# Nanobody edits against a DUF38 domain-containing protein from Caenorhabditis nigoni

Target sequence: MSFREETELLDFLPFFNPSSLKEIRLNIGRENVGKVFEFSEISKSDQWKNAKILALNTFFMMENLENFKEITMYLENISVDIILKFKKVFLTSASMEKAEISFYNFDEDEQLDEIFGEAVRHVPKTQWFLKILEDSQQILSIEMTFDRFSFSRIERKDVPENAVLSNS

Starting nanobody (numbered sequentially, not by an antibody scheme): QVQLQESGGGLVQPGGSLRLSCAASGLTPGARNMSWYRQAPGKERELVATTNLRRDKTQYADSVKGRFTISRDNAKNTVSLQMNSLKPEDTAVYYCNLLVLEGLSRTGYWGQGTQVTVSS

Folding the sequences together gives this model.
Amino acid sequence: MSFREETELLDFLPFFNPSSLKEIRLNIGRENVGKVFEFSEISKSDQWKNAKILALNTFFMMENLENFKEITMYLENISVDIILKFKKVFLTSASMEKAEISFYNFDEDEQLDEIFGEAVRHVPKTQWFLKILEDSQQILSIEMTFDRFSFSRIERKDVPENAVLSNS
Amino acid sequence: QVQLQESGGGLVQPGGSLRLSCAASGLTPGARNMSWYRQAPGKERELVATTNLRRDKTQYADSVKGRFTISRDNAKNTVSLQMNSLKPEDTAVYYCNLLVLEGLSRTGYWGQGTQVTVSS
């Protein structure tokens, strides 16, 4: 679905059956690249709350994401601030298993080891492994390449042997 | 339709140089990076060098830093890899790759590959 304003989405979304809608894919028009969308009305809808997969090509206020199993974002610019907001959403959600951010520009690479701890590095991949809870068998896996950040839950047994586990 | 045309491979002695070239056609505004990858027999394909098509931002594998230089010619939509001080370990098929991010799609396009052999 391509749109320019939240009001366009509000015209379309009520026609979908909430019990059948599994994925929400929102593609803003090129003229709106870089615009921050709030989604304050649409995120309260039954369609939003019942969907499992969200894919967006814009940044928005990070609210009402806890119900999704997967999130994909395509952003012109990302920052450490955005990455940390995703980390927080990912850690507080009971259902989220994967979040992926594709990006054009990121200029804060040097700060990531301070934030995430010691990485496993094999160009183009940089990976961090964070403990979610003190006794959790679930580990937060963070992977960065030249064009993407990915967050996923993995089991402790699947952490590479040469990796250092850090605290989240 | 995106098409990638590679050239410049060949046989060279250790310590020698080669210049690979990749011409791209059918590019869209979503074209993000052009890259060189390589694959030696029995090994996984690995990134050698990549350049952002809109920003002066490049990345190199550690094994080639200081010896290889990626450059782009925006007027010709061409990316080149200057390979100096070549070693037998650089022997591989070299592939040009274009990454496109457009709307909600992330798509990679590959060339057919060009062989580089470093041998005395």

Every structure and outcome here comes from computation, not from an assay.

## 1. P29E, L104Y and R106I

Together, P29E, L104Y and R106I sharply reduce predicted binding relative to the starting design, which remains the incumbent. Originally, CDR1 Pro29 only grazes target Arg30, CDR3 Leu104 nestles among target Arg25, Asn27, Ala55, Leu56, Asn57 and Tyr74, and CDR3 Arg106 forms a salt bridge with target Asp147. The mutant cannot be placed reliably. Crowding by tyrosine and loss of the charge pair are both plausible causes.

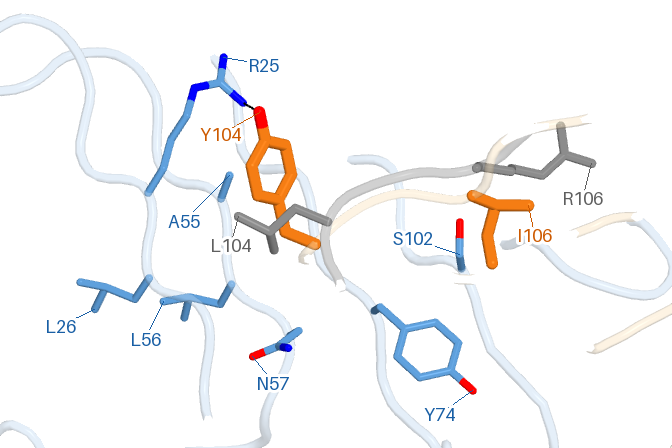
L104Y and R106I near target Arg25, Leu56 and Tyr74, with old side chains gray, new ones orange and target residues blue. Here and below, any dashes link polar atoms that lie close in one sampled model; the text follows the consensus of the predictions, so the two can differ.

## 2. N52Y, R54K and L99Y

As a result of N52Y, R54K and L99Y, predicted affinity decreases. The new tyrosines, in CDR2 and CDR3, hydrogen-bond to the target's Phe146 backbone and Asp147 respectively. However, CDR2 Lys54 lacks arginine's salt bridge with target Glu76, binder position 99 stops packing against target Phe146, and binder Leu104 loses target Arg25. These losses may outweigh the gains, though no edit is isolated.

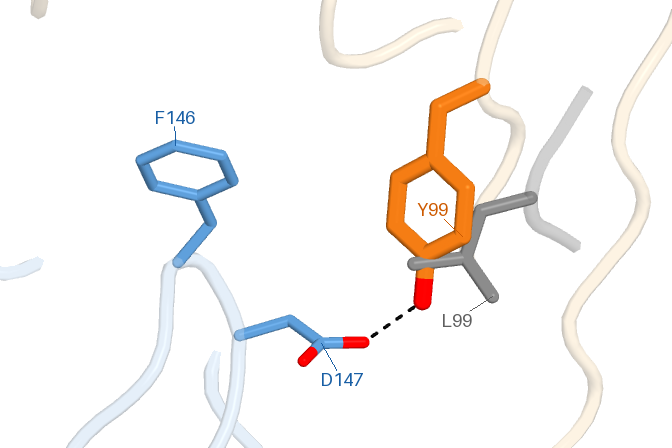
L99Y beside target Phe146 and Asp147.

## 3. L104V

The thing to know about L104V is that it weakens the predicted interaction, leaving no dependable pose. The incumbent's Leu104 combines broad packing with backbone hydrogen bonds to target Arg25 and Tyr74. Valine is also hydrophobic but is shorter and branches nearer the backbone, so this site probably selects for shape as well as greasiness.

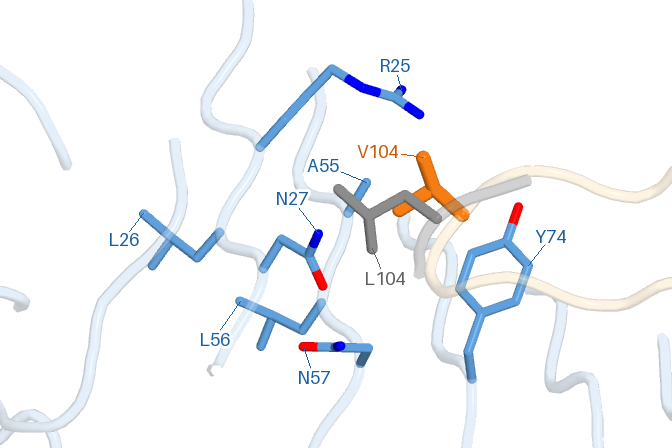
L104V laid onto the earlier design's pose, among target Arg25, Ala55, Leu56 and Tyr74.

## 4. N33W

N33W may render the binder more potent, according to the prediction, and this mutant becomes the incumbent. In CDR1, Asn33 packs against target Phe146, whereas tryptophan reaches target Tyr104 too. A broad ring likely suits this aromatic pair. Nearby, binder Arg32 trades its hydrogen bonds to the target backbone for a salt bridge with target Glu76, and binder Asn52 engages target Tyr104.

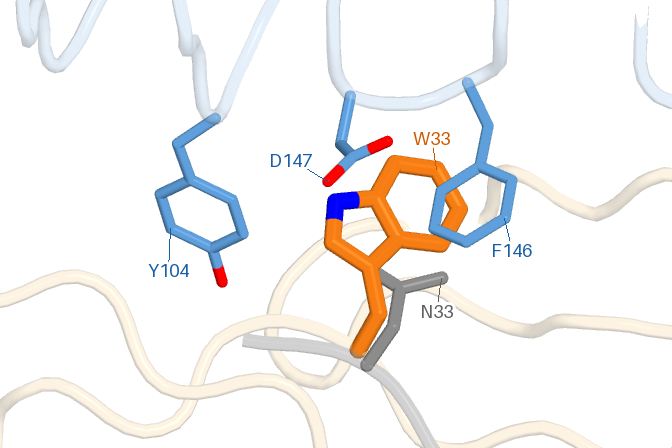
N33W with target Tyr104, Phe146 and Asp147.

## 5. R55F

The R55F form is predicted to grip the target more tightly, and it takes over as the incumbent. CDR2 Arg55 packs against target Asn105 and pairs with target Asp107. Phenylalanine keeps the Asn105 contact and adds target Tyr104, while binder Lys57 picks up the salt bridge to Asp107. The binder thus seems to gain aromatic packing without leaving that acid unpartnered.

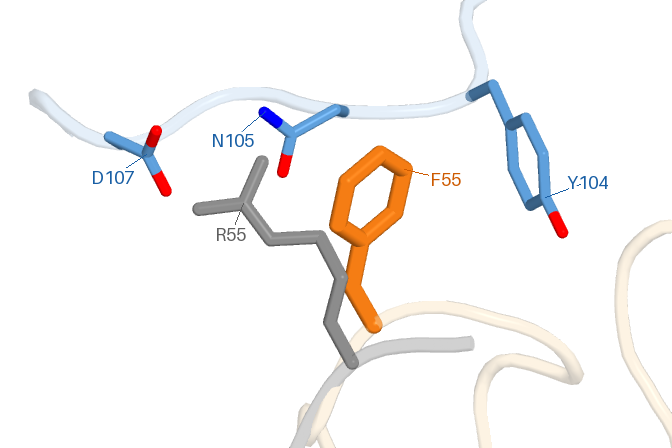
R55F with target Tyr104, Asn105 and Asp107.

## 6. G103F

What G103F does to predicted binding is essentially nothing, so the incumbent stays. CDR3 Gly103 brushes target Asn27, Asn57 and Tyr74, and phenylalanine brushes only Asn27. Binder Pro29 and Glu102 also lose their contacts with target Arg30. The ring appears tolerated but finds little to pack against.

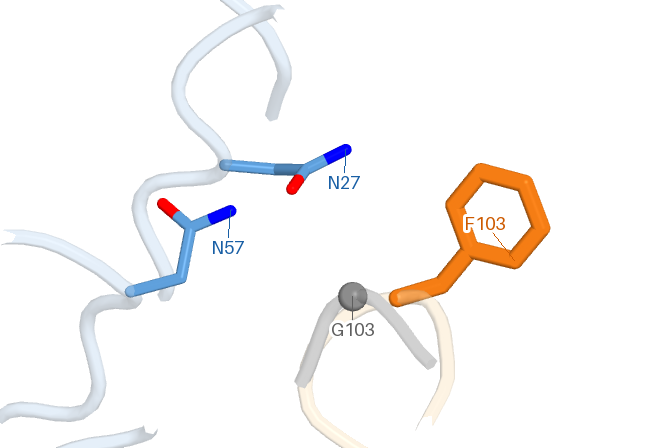
G103F near target Asn27 and Asn57.

## 7. N52S, L101I and G103F

With N52S, L101I and G103F, predicted affinity holds, and the incumbent is unchanged. CDR2 Ser52 gives up asparagine's packing and hydrogen bond at target Tyr104, although the backbone of binder Arg32 now bonds to that residue. In CDR3, Ile101 rests on target Tyr74 where leucine met target Ser102, and binder Phe103 packs against target Asn27. The exchanges seem to cancel.

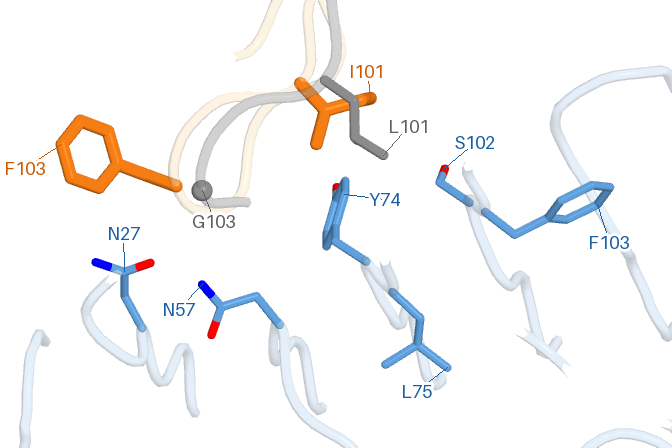
G103F and L101I near target Asn27, Tyr74 and Ser102.

## 8. K57I

The thing to know about K57I is that it greatly weakens the modelled interaction. CDR2 Lys57 hydrogen-bonds to the backbone of target Phe106 and forms the salt bridge with target Asp107. Isoleucine's side chain can do neither, which probably explains why the mutant has no reliable pose.

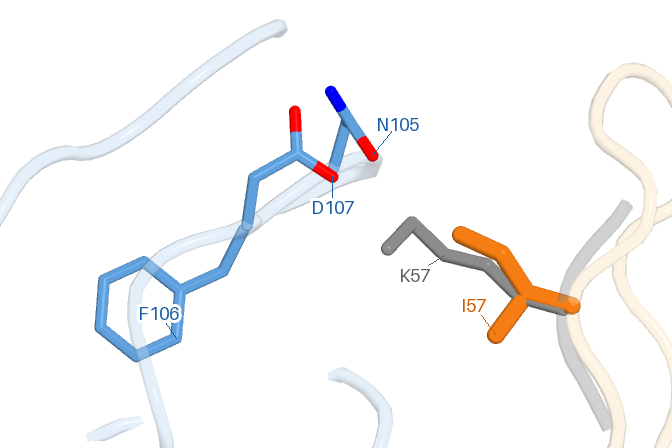
K57I laid onto the earlier design's pose, beside target Asn105, Phe106 and Asp107.

## 9. N52S, L101I and G108D

N52S, L101I and G108D together make the binder more potent in the prediction, and all three pass into the new incumbent. Binder Ser52 again loosens its hold on target Tyr104, while binder Arg32 and Trp33 gain contacts there. Binder Ile101 only skims target Tyr74 and Ser102, and CDR3 position 108 has no lasting target contact as glycine or aspartate. Salt bridges from binder Arg32 to target Glu76 and from binder Glu102 to target Arg30 disappear.

The contacts do not clearly explain the gain. Mutant 7 differs at both binder positions 103 and 108, so G108D cannot take sole credit.

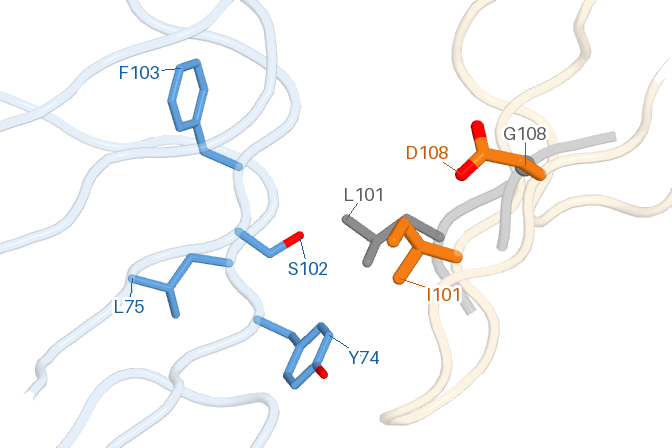
L101I and G108D, with target Tyr74, Leu75, Ser102 and Phe103.

## 10. W33H, F55R and I101L

The mutant carrying W33H, F55R and I101L is expected to grip the target far less tightly than the incumbent. Binder His33 keeps target Phe146 and hydrogen-bonds to target Asp147, but loses target Tyr104. Binder Arg55 swaps packing on Tyr104 for hydrogen bonds and a salt bridge with target Asp107, which binder Lys57 gives up. Binder Leu101 remains peripheral. The added polar contacts apparently cannot replace two rings against target Tyr104.

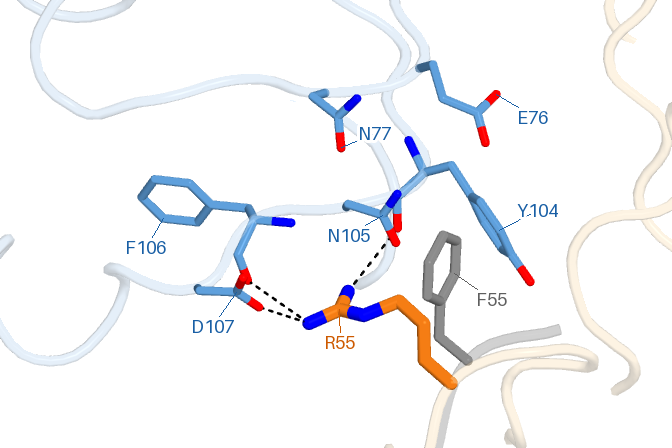
F55R with target Tyr104, Asn105, Phe106 and Asp107.

## 11. R32T, W33F and F55Q

The combination of R32T, W33F and F55Q reduces predicted binding. CDR1 Thr32 still packs against target Tyr104 but lacks the backbone hydrogen bond Arg32 made. Binder Phe33 meets target Phe146 and Asp147 without reaching Tyr104. Binder Gln55 also leaves Tyr104 and hydrogen-bonds to target Phe106 and Asp107, while binder Lys57 shifts to target Asp109. Thinner coverage of Tyr104 is again a plausible cause, though the edits cannot be separated.

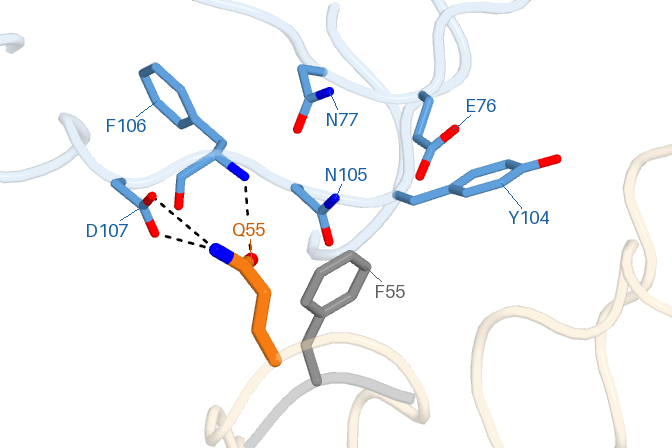
F55Q with target Tyr104, Asn105, Phe106 and Asp107.

## 12. W33G, F55R and I101L

As a result of W33G, F55R and I101L, computed affinity falls steeply. Both binder rings that cover target Tyr104 are gone, and no trustworthy pose emerges. Mutant 10, which differs only in having histidine at position 33, also fares very poorly but retains a pose. This suggests that a side chain against target Phe146 helps seat the binder.

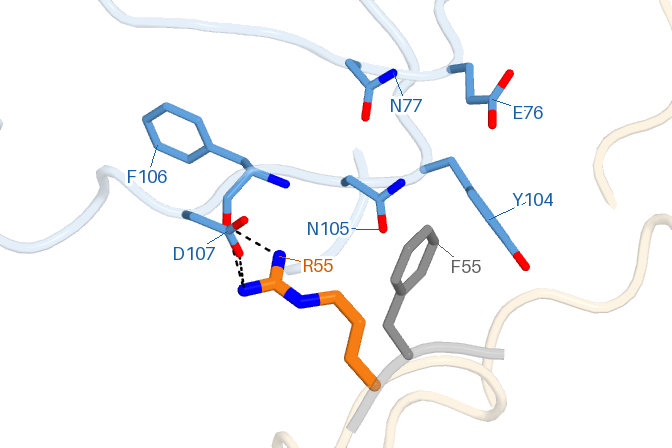
F55R with target Glu76, Tyr104, Asn105 and Asp107.

## 13. F55D

The thing to know about F55D is that it weakens the predicted interaction. Binder Phe55 lies against target Tyr104 and Asn105, while aspartate only grazes Asn105. Lost packing is the likely cost, perhaps compounded by a negative charge near target Glu76 and Asp107.

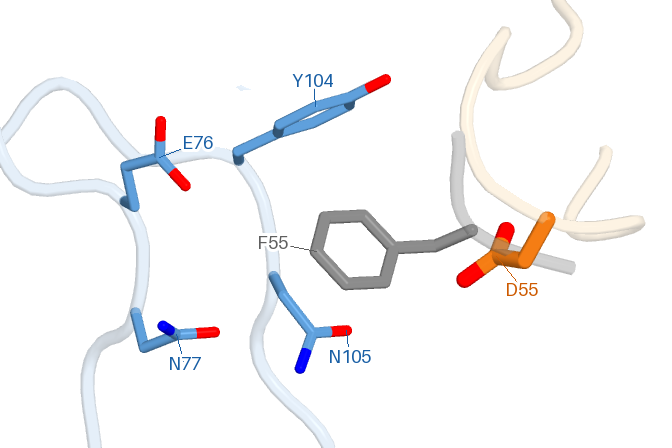
F55D near target Glu76, Asn77, Tyr104 and Asn105.

## 14. S105D

S105D may render the binder less potent than the incumbent, by prediction. Neither serine nor aspartate at this CDR3 position touches the target consistently, and the mutant even regains the salt bridges from binder Arg32 to target Glu76 and from binder Glu102 to target Arg30. The contacts leave the decline unexplained.

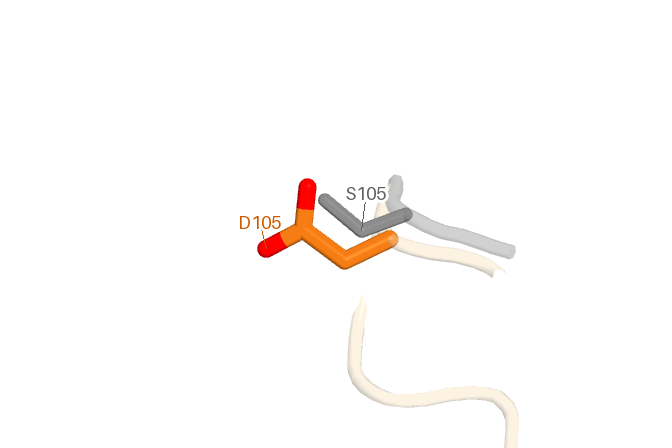
S105D, with no target residue close enough to be drawn.

## 15. R106L

The R106L form is predicted to grip the target much less tightly, and it cannot be positioned with confidence. Binder Arg106 pairs with target Asp147 despite the like charge of target Arg148 nearby. Leucine removes both the repulsion and the salt bridge, so the bridge seems to matter far more. That reading also fits mutant 1, which includes R106I.

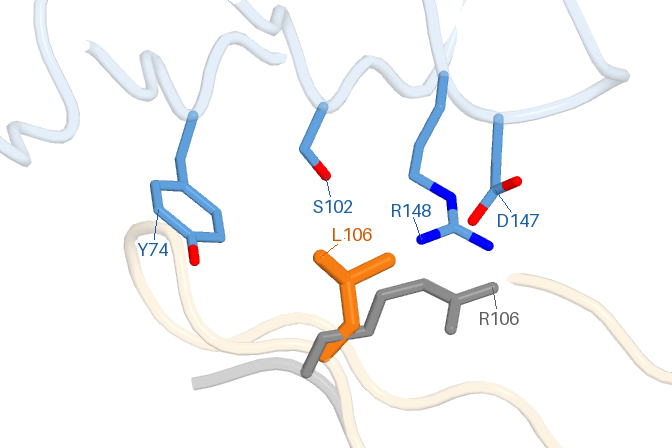
R106L laid onto the earlier design's pose, near target Asp147 and Arg148.

## What this target wants

The best design is mutant 9, which carries N33W, N52S, R55F, L101I and G108D. It has a confidently modelled interface and is predicted to bind far better than the start.

Final sequence: QVQLQESGGGLVQPGGSLRLSCAASGLTPGARWMSWYRQAPGKERELVATTSLRFDKTQYADSVKGRFTISRDNAKNTVSLQMNSLKPEDTAVYYCNLLVIEGLSRTDYWGQGTQVTVSS

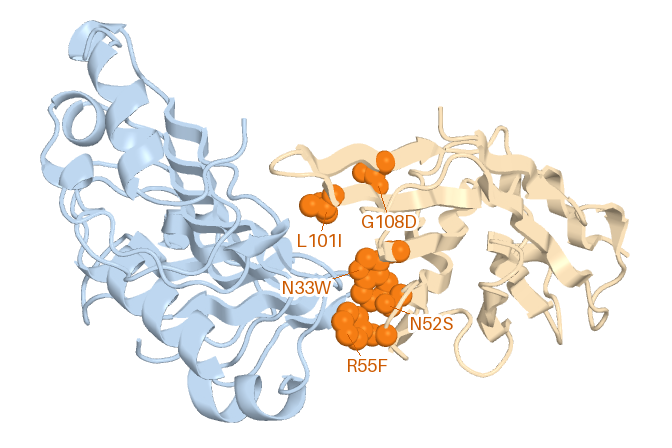
The whole final complex, with the target pale blue, the binder pale orange and side chains that differ from the start as orange spheres.

The predictions favor large aromatics against the target's loops: binder Trp33 across Tyr104 and Phe146, and binder Phe55 against Tyr104 and Asn105. They favor leucine at binder position 104, in the site around target Ala55, Leu56 and Tyr74. They also favor positive partners for the target's acids, with binder Lys57 at Asp107 and binder Arg106 at Asp147. Binder Arg54 at target Glu76 looks worth keeping too, though it is never changed alone.

The predictions argue against hydrophobic replacements for binder Lys57 or Arg106, valine in place of binder Leu104, and aspartate at binder positions 55 or 105. Bulk at binder position 103 brings no evident benefit, and mutants that trade ring packing on target Tyr104 for extra hydrogen bonds come out behind.